Substitutions in a nanobody against a Methanosarcinales thioredoxin-like protein

This site poses a problem of mixed chemistry: leucines and a methionine lie among lysines and glutamates, spread over helices and loops. A binder has to cover nonpolar surface without stranding polar groups away from water. The target was a thioredoxin-like fold domain-containing protein from Methanosarcinales, possibly one domain of it, and the binder was a nanobody.

Target sequence: MKHEIEIFTSGCYLCREAVEIVEKAKCSECTLTEYNLAEKCESEICLAKAKKYGIKAMPTIVVDGRIAIEGKPTVEKVKKVLGM

Starting nanobody: QVQLVESGGGLVQAGGSLRLSCAASGRTFNILLTGWFRQAPGKEREFVAVVYWSDGSTDYAHSVKGRFTISRDNAKNTVYLQMNSLKPEDTAVYYCAVVVPGDDGYAYMYWGQGTQVTVSS

Folding the sequences together gives this model.
Amino acid sequence: MKHEIEIFTSGCYLCREAVEIVEKAKCSECTLTEYNLAEKCESEICLAKAKKYGIKAMPTIVVDGRIAIEGKPTVEKVKKVLGM
Amino acid sequence: QVQLVESGGGLVQAGGSLRLSCAASGRTFNILLTGWFRQAPGKEREFVAVVYWSDGSTDYAHSVKGRFTISRDNAKNTVYLQMNSLKPEDTAVYYCAVVVPGDDGYAYMYWGQGTQVTVSS
Repeated sequence: MKHEIEIFTSGCYLCREAVEIVEKAKCSECTLTEYNLAEKCESEICLAKAKKYGIKAMPTIVVDGRIAIEGKPTVEKVKKVLGM
Repeated sequence: QVQLVESGGGLVQAGGSLRLSCAASGRTFNILLTGWFRQAPGKEREFVAVVYWSDGSTDYAHSVKGRFTISRDNAKNTVYLQMNSLKPEDTAVYYCAVVVPGDDGYAYMYWGQGTQVTVSS
């Protein structure tokens, strides 16, 4: 029910759309953190997480520590991966 | 569509210095960042340093702050890692990586093949 959602972005237009779609589709108790790889990220966490998860393209959506969606999502796909 | 070539690795005594280079070629228009990672035998690949091309800002892993300096050559698609005061625990294969926008609205991360750094005690 409660999910930790991480989205890896680069400031691309598909990335901006993906963030908006995930914000609209996510559960009220879910958290969303954006890691923008085109900007300096506090405590080097963005690059460490991108390497840990094996991120190869942006946007990519990670749910509860596992890659769930590679590329621009749909509202339907986000709800499905969140069990909604 | 981006190739990265690391160079400058080798064998060095503890306390010594090395300078690594990461040269990017191919579709390198508007590189967003260049970073260095390393992997010691039996360990996971870890972050070392990054430079962001938009404003030139940098960041470093805590274990290398004050000893390593990342810099870029504005005239070339080349990034350097100056490694000073080397310790045996710095022994690893060092990899560079870049993030580059594609024509399709996505952005992509590319890795080099790695260069070996060995620090003897």

All structures and binding changes here came from a computational model, not from observation. Residues are numbered sequentially along each chain, not by an antibody scheme. Each variant was compared with its parent, the best design up to that point. The starting nanobody had no reliably modelled position on the target.

The first variant, G105F in CDR3, was predicted to be tolerated, scoring about level with the parent. It put an aromatic ring where there had been no side chain, but the binding mode stayed uncertain, so no contacts could be assigned. The parent was retained.

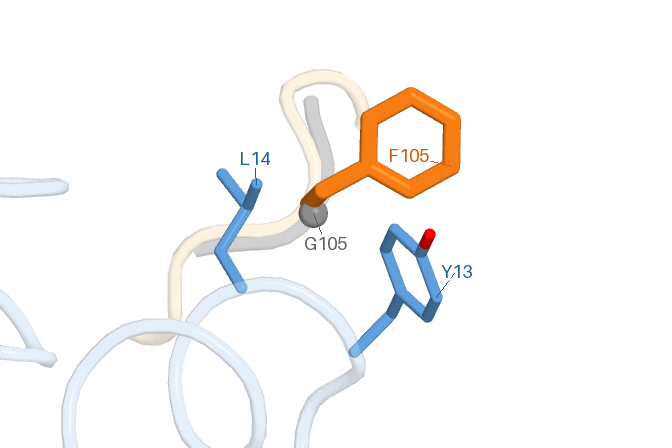
G105F near target Tyr13 and Leu14, with the old side chain gray, the new one orange and target residues blue. These views use one predicted model apiece and draw its polar contacts as dashes; the text follows the consensus of the predictions, so the two can differ.

T58P in CDR2 together with M109D in CDR3 was inferior by the score. Proline restricts the backbone and aspartate replaced a nonpolar side chain with a charge, but neither parent nor variant docked convincingly, leaving the cause open.

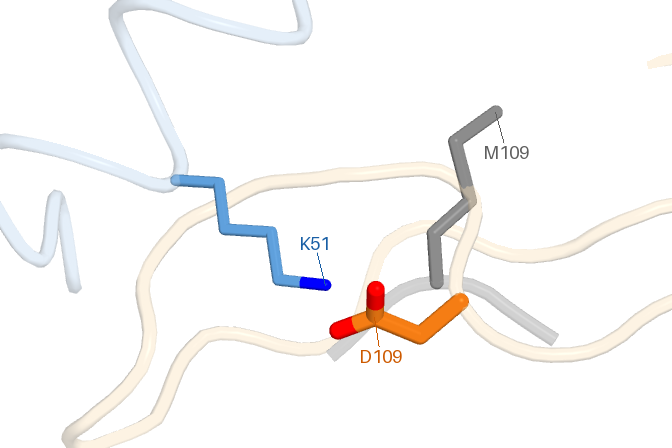
M109D near target Lys51, with the old binder laid onto the new pose.

M109W was predicted to be advantageous and became the parent. The model now placed the nanobody with confidence, with Trp109 against target Leu37, Leu47, Lys56 and Met58 and its backbone hydrogen-bonded to that of Lys56. The broad, rigid indole probably covered this largely nonpolar patch better than a slender methionine could.

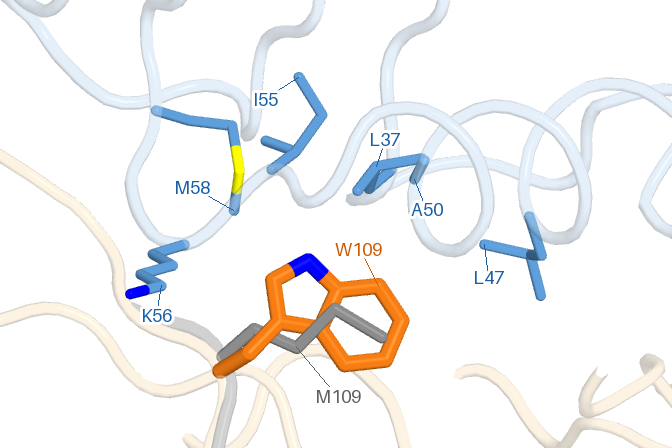
M109W among target Leu37, Leu47, Ala50, Ile55, Lys56 and Met58.

Y52K in CDR2 was predicted to be damaging. The parent's Tyr52 had rested against target Glu39 and Lys40, and with lysine the docking became uncertain again. A flat ring may suit the aliphatic stems of those residues better than a flexible cation, even with a glutamate nearby.

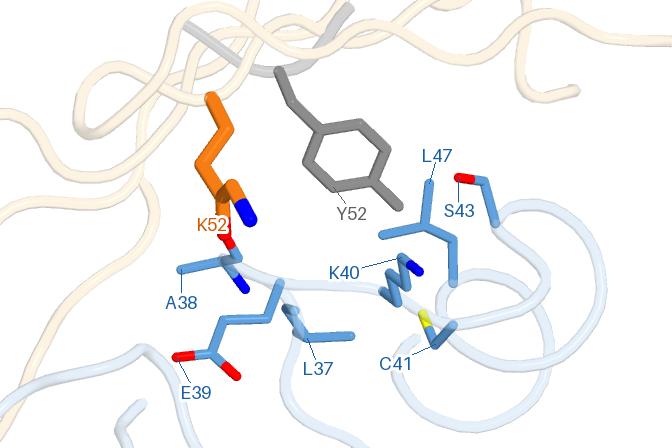
Y52K beside the target segment from Leu37 to Ser43.

The pair D59Q in CDR2 and A107S in CDR3 proved inferior by the score. Binder Asp59 had touched target Lys40 and Ser43, hydrogen-bonding to both the side chain and backbone of the serine. Binder Ala107 had lain against target Met58, with a hydrogen bond between their backbones. The variant had no dependable binding mode, and either substitution could have been responsible.

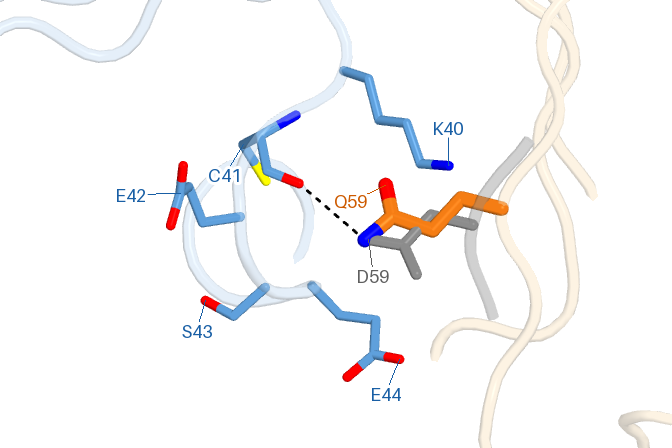
D59Q beside target Lys40 through Glu44.

Y52S was predicted to be severely damaging, and again the placement became unreliable. Serine kept a hydroxyl but lacked the ring and reach that had met target Glu39 and Lys40. Taken with the lysine result, this suggested that the aromatic surface mattered.

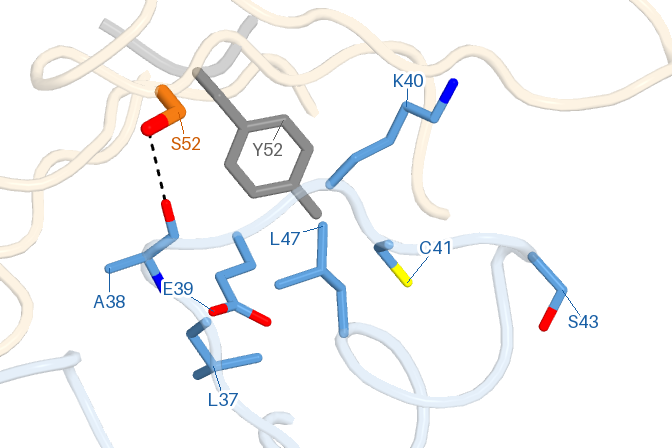
Y52S with target Ala38, Glu39, Lys40 and their neighbors.

L33A in CDR1 combined with V50A in CDR2 was far superior by the score, and both were carried forward. Binder Leu33 had contacted target Leu37, and binder Val50 target Leu47; the alanines only grazed this surface. Elsewhere, binder Leu32 gained target Ala38, Phe37 gained Lys51, and Phe47 moved from Glu44 and Leu47 to Ile45. Binder Arg45 also no longer sat close to the like-charged target Lys51. Removing bulk may have let the nanobody settle better, though the two substitutions could not be separated.

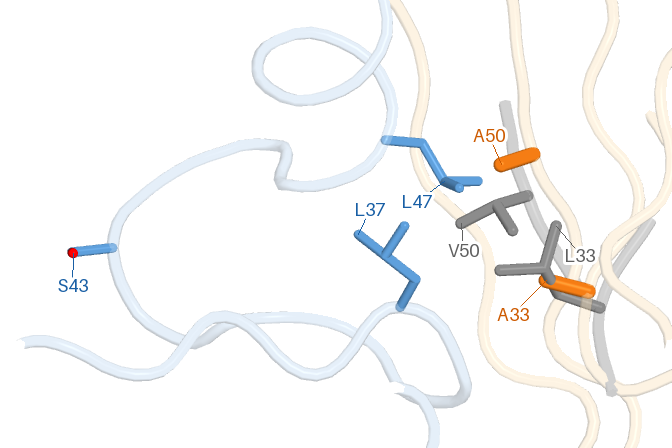
L33A and V50A facing target Leu37, Ser43 and Leu47.

Y106M in CDR3 was predicted to be advantageous and was kept. Tyrosine and methionine contacted the same target residues, Leu14, Met58, Pro59 and Gly71, so the contacts did not explain the gain. A flexible, nonpolar chain may simply have fitted this surface more comfortably.

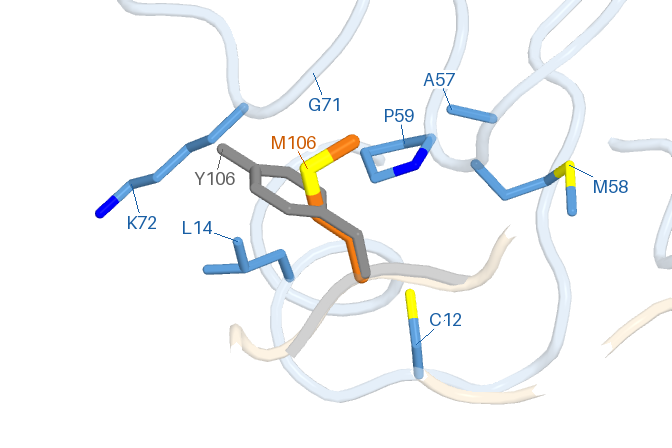
Y106M among target Leu14, Met58, Pro59 and Gly71.

Next came F29S and A33M, both in CDR1, which were superior by the score and gave the new parent. Binder position 29 had no consistent target contact with either residue. Met33 made firm contact with target Leu47, which alanine had only brushed. Binder Phe37 also reached Leu47 while Tyr52 left it, and binder Phe47 shifted from target Ile45 and Ala48 to Ser43 and Glu44. Better coverage of the leucine was a plausible cause, but F29S might have contributed indirectly.

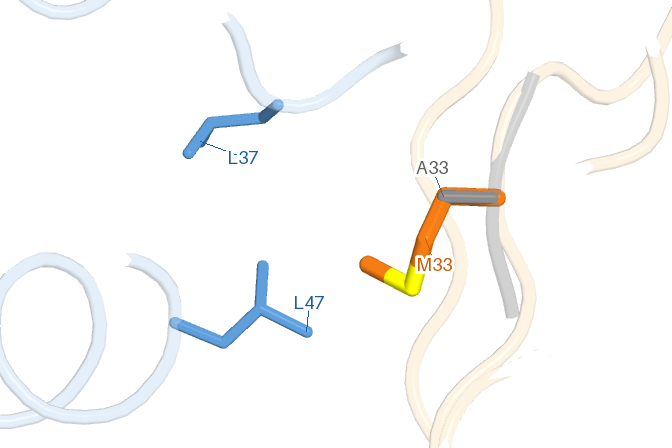
A33M next to target Leu37 and Leu47.

M33Y with V99N in CDR3 was predicted to be highly damaging. Binder Met33 had covered target Leu47 and binder Val99 had touched target Met58, whereas the variant could not be placed reliably. Crowding by the tyrosine or a polar amide against methionine could each account for this.

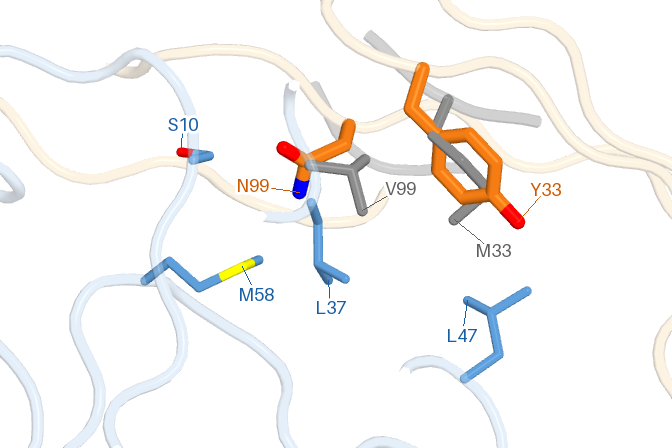
V99N and M33Y with target Ser10, Leu37, Leu47 and Met58.

By the score, D59L was inferior. Leucine still touched target Ser43, but lost both of the aspartate's hydrogen bonds to it and the contact with Lys40. Binder Tyr52 also lost its hydrogen bond to Ser43, Phe47 left that serine, and Met33 left target Leu47. Leucine resembles aspartate in shape but cannot accept hydrogen bonds, so the polar network was the likely loss.

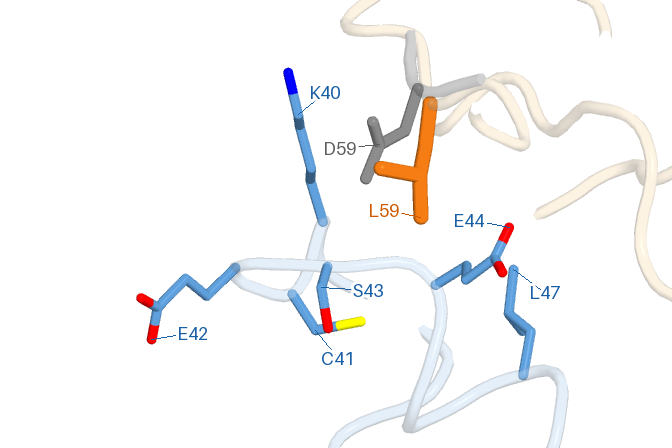
D59L beside target Lys40, Ser43 and Glu44.

D59N plus M106L was far inferior by the score. Asn59 kept the contact with target Lys40 and the bond to the Ser43 backbone, but not the bond to its side chain, and binder Tyr52 and Phe47 lost their Ser43 interactions. Leu106 touched only target Leu14, giving up methionine's contacts with Met58, Pro59 and Gly71. Both substitutions looked conservative, yet each shed contacts, and their shares of the loss were unknown.

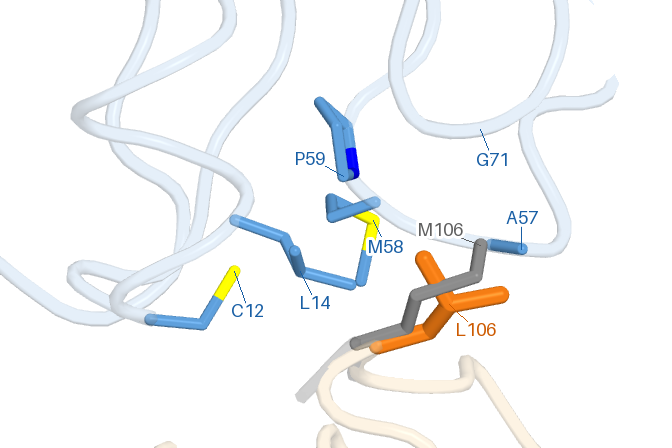
M106L with target Leu14, Met58, Pro59 and Gly71.

For L32H in CDR1 with G105W, the prediction was strongly damaging. Locally, contacts increased: His32 kept target Ala38 and added Ser10, hydrogen-bonding to its backbone, while Trp105 kept glycine's backbone bond with target Leu14 and lay against Tyr13 and Leu14. Binder Ala61 also gained a backbone hydrogen bond to target Glu44. However, binder Phe47, Tyr52 and Asp59 each lost an interaction with target Ser43. The new side chains may have shifted the nanobody at that network's expense.

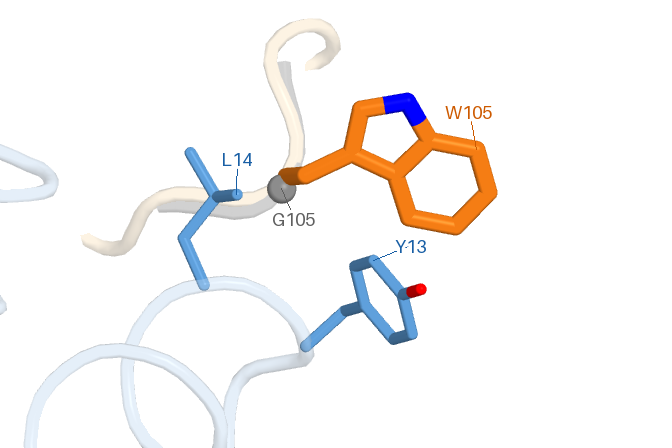
G105W against target Tyr13 and Leu14.

The variant carrying M33L and W109I was inferior by the score. Leu33 kept target Leu47 and added Leu37. Ile109 preserved the backbone bond with target Lys56, but lay against Ile55 and Met58 instead of the tryptophan's Leu37, Leu47, Ala50 and Lys56. Binder Phe47 traded target Ser43, Glu44 and Leu47 for Ile45, Phe37 gained Ala48, and Arg45 again approached target Lys51. Losing the indole was a plausible cause, although Leu33 had also been present in the earlier design with that like-charge approach.

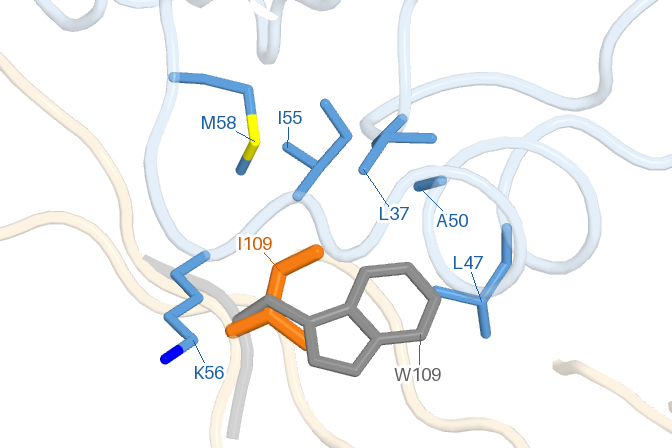
W109I among target Leu37, Leu47, Ile55, Lys56 and Met58.

A107V was predicted to be damaging. Valine retained alanine's contact and backbone hydrogen bond with target Met58 and added Ser10 and Cys12. The extra contacts evidently did not help, perhaps because a beta-branched side chain was cramped where the two backbones met.

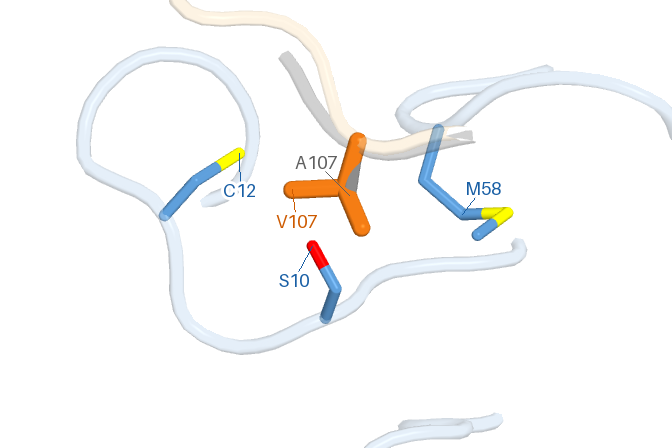
A107V with target Ser10, Cys12 and Met58.

G105T with Y108F, both in CDR3, came out far inferior by the score. Thr105 touched target Leu14 but lost the backbone hydrogen bond that glycine had made with it. Phe108 lay against target Ala57 just as tyrosine had. Threonine may have disfavored the required loop shape, though an effect of the missing tyrosine hydroxyl could not be excluded.

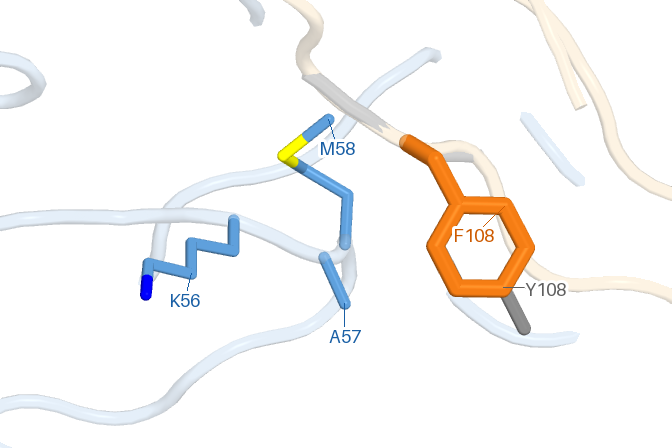
Y108F beside target Lys56, Ala57 and Met58.

The best design overall carried F29S, L33M, V50A, Y106M and M109W. It was far superior to the start by the score, and its interface was modelled with confidence.

Final nanobody: QVQLVESGGGLVQAGGSLRLSCAASGRTSNILMTGWFRQAPGKEREFVAAVYWSDGSTDYAHSVKGRFTISRDNAKNTVYLQMNSLKPEDTAVYYCAVVVPGDDGMAYWYWGQGTQVTVSS

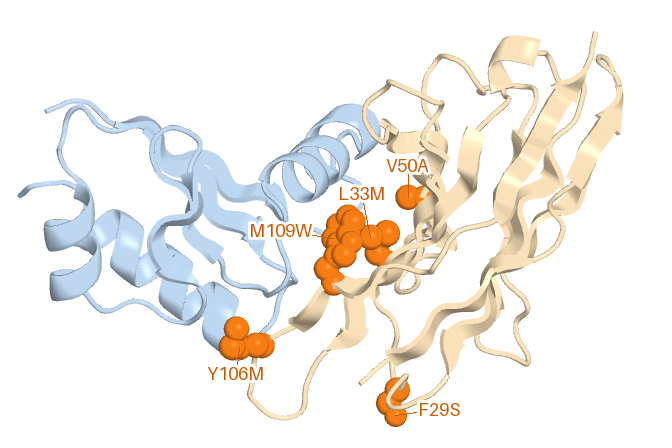
The final complex, with the target pale blue, the binder pale orange and side chains that differ from the start as orange spheres.

For this target, the predictions favor a CDR3 that makes backbone hydrogen bonds from binder positions 105, 107 and 109 to target Leu14, Met58 and Lys56. Along that loop they favor a broad aromatic at 109 over target Leu37, Leu47 and Ala50, a flexible methionine at 106 against Met58 and Pro59, and a small alanine at 107. Glycine at 105 and valine at 99 are the cautious choices, although in the docked designs they were only replaced alongside other substitutions.

In CDR2, they favor a tyrosine ring at 52 against target Glu39 and Lys40, and aspartate at 59, with both hydrogen-bonding to target Ser43. Target Leu47 appears best served by methionine at binder 33 with a small residue at 50, though that evidence came from paired substitutions. The framework contributes too, with binder Phe37 and Phe47 against target Leu47 and binder Glu44 forming a salt bridge to target Lys51. The predictions argue against removing the rings at 52 or 109, making 59 nonpolar, branching 107, or adding contacts at the cost of the hydrogen bonds around target Ser43.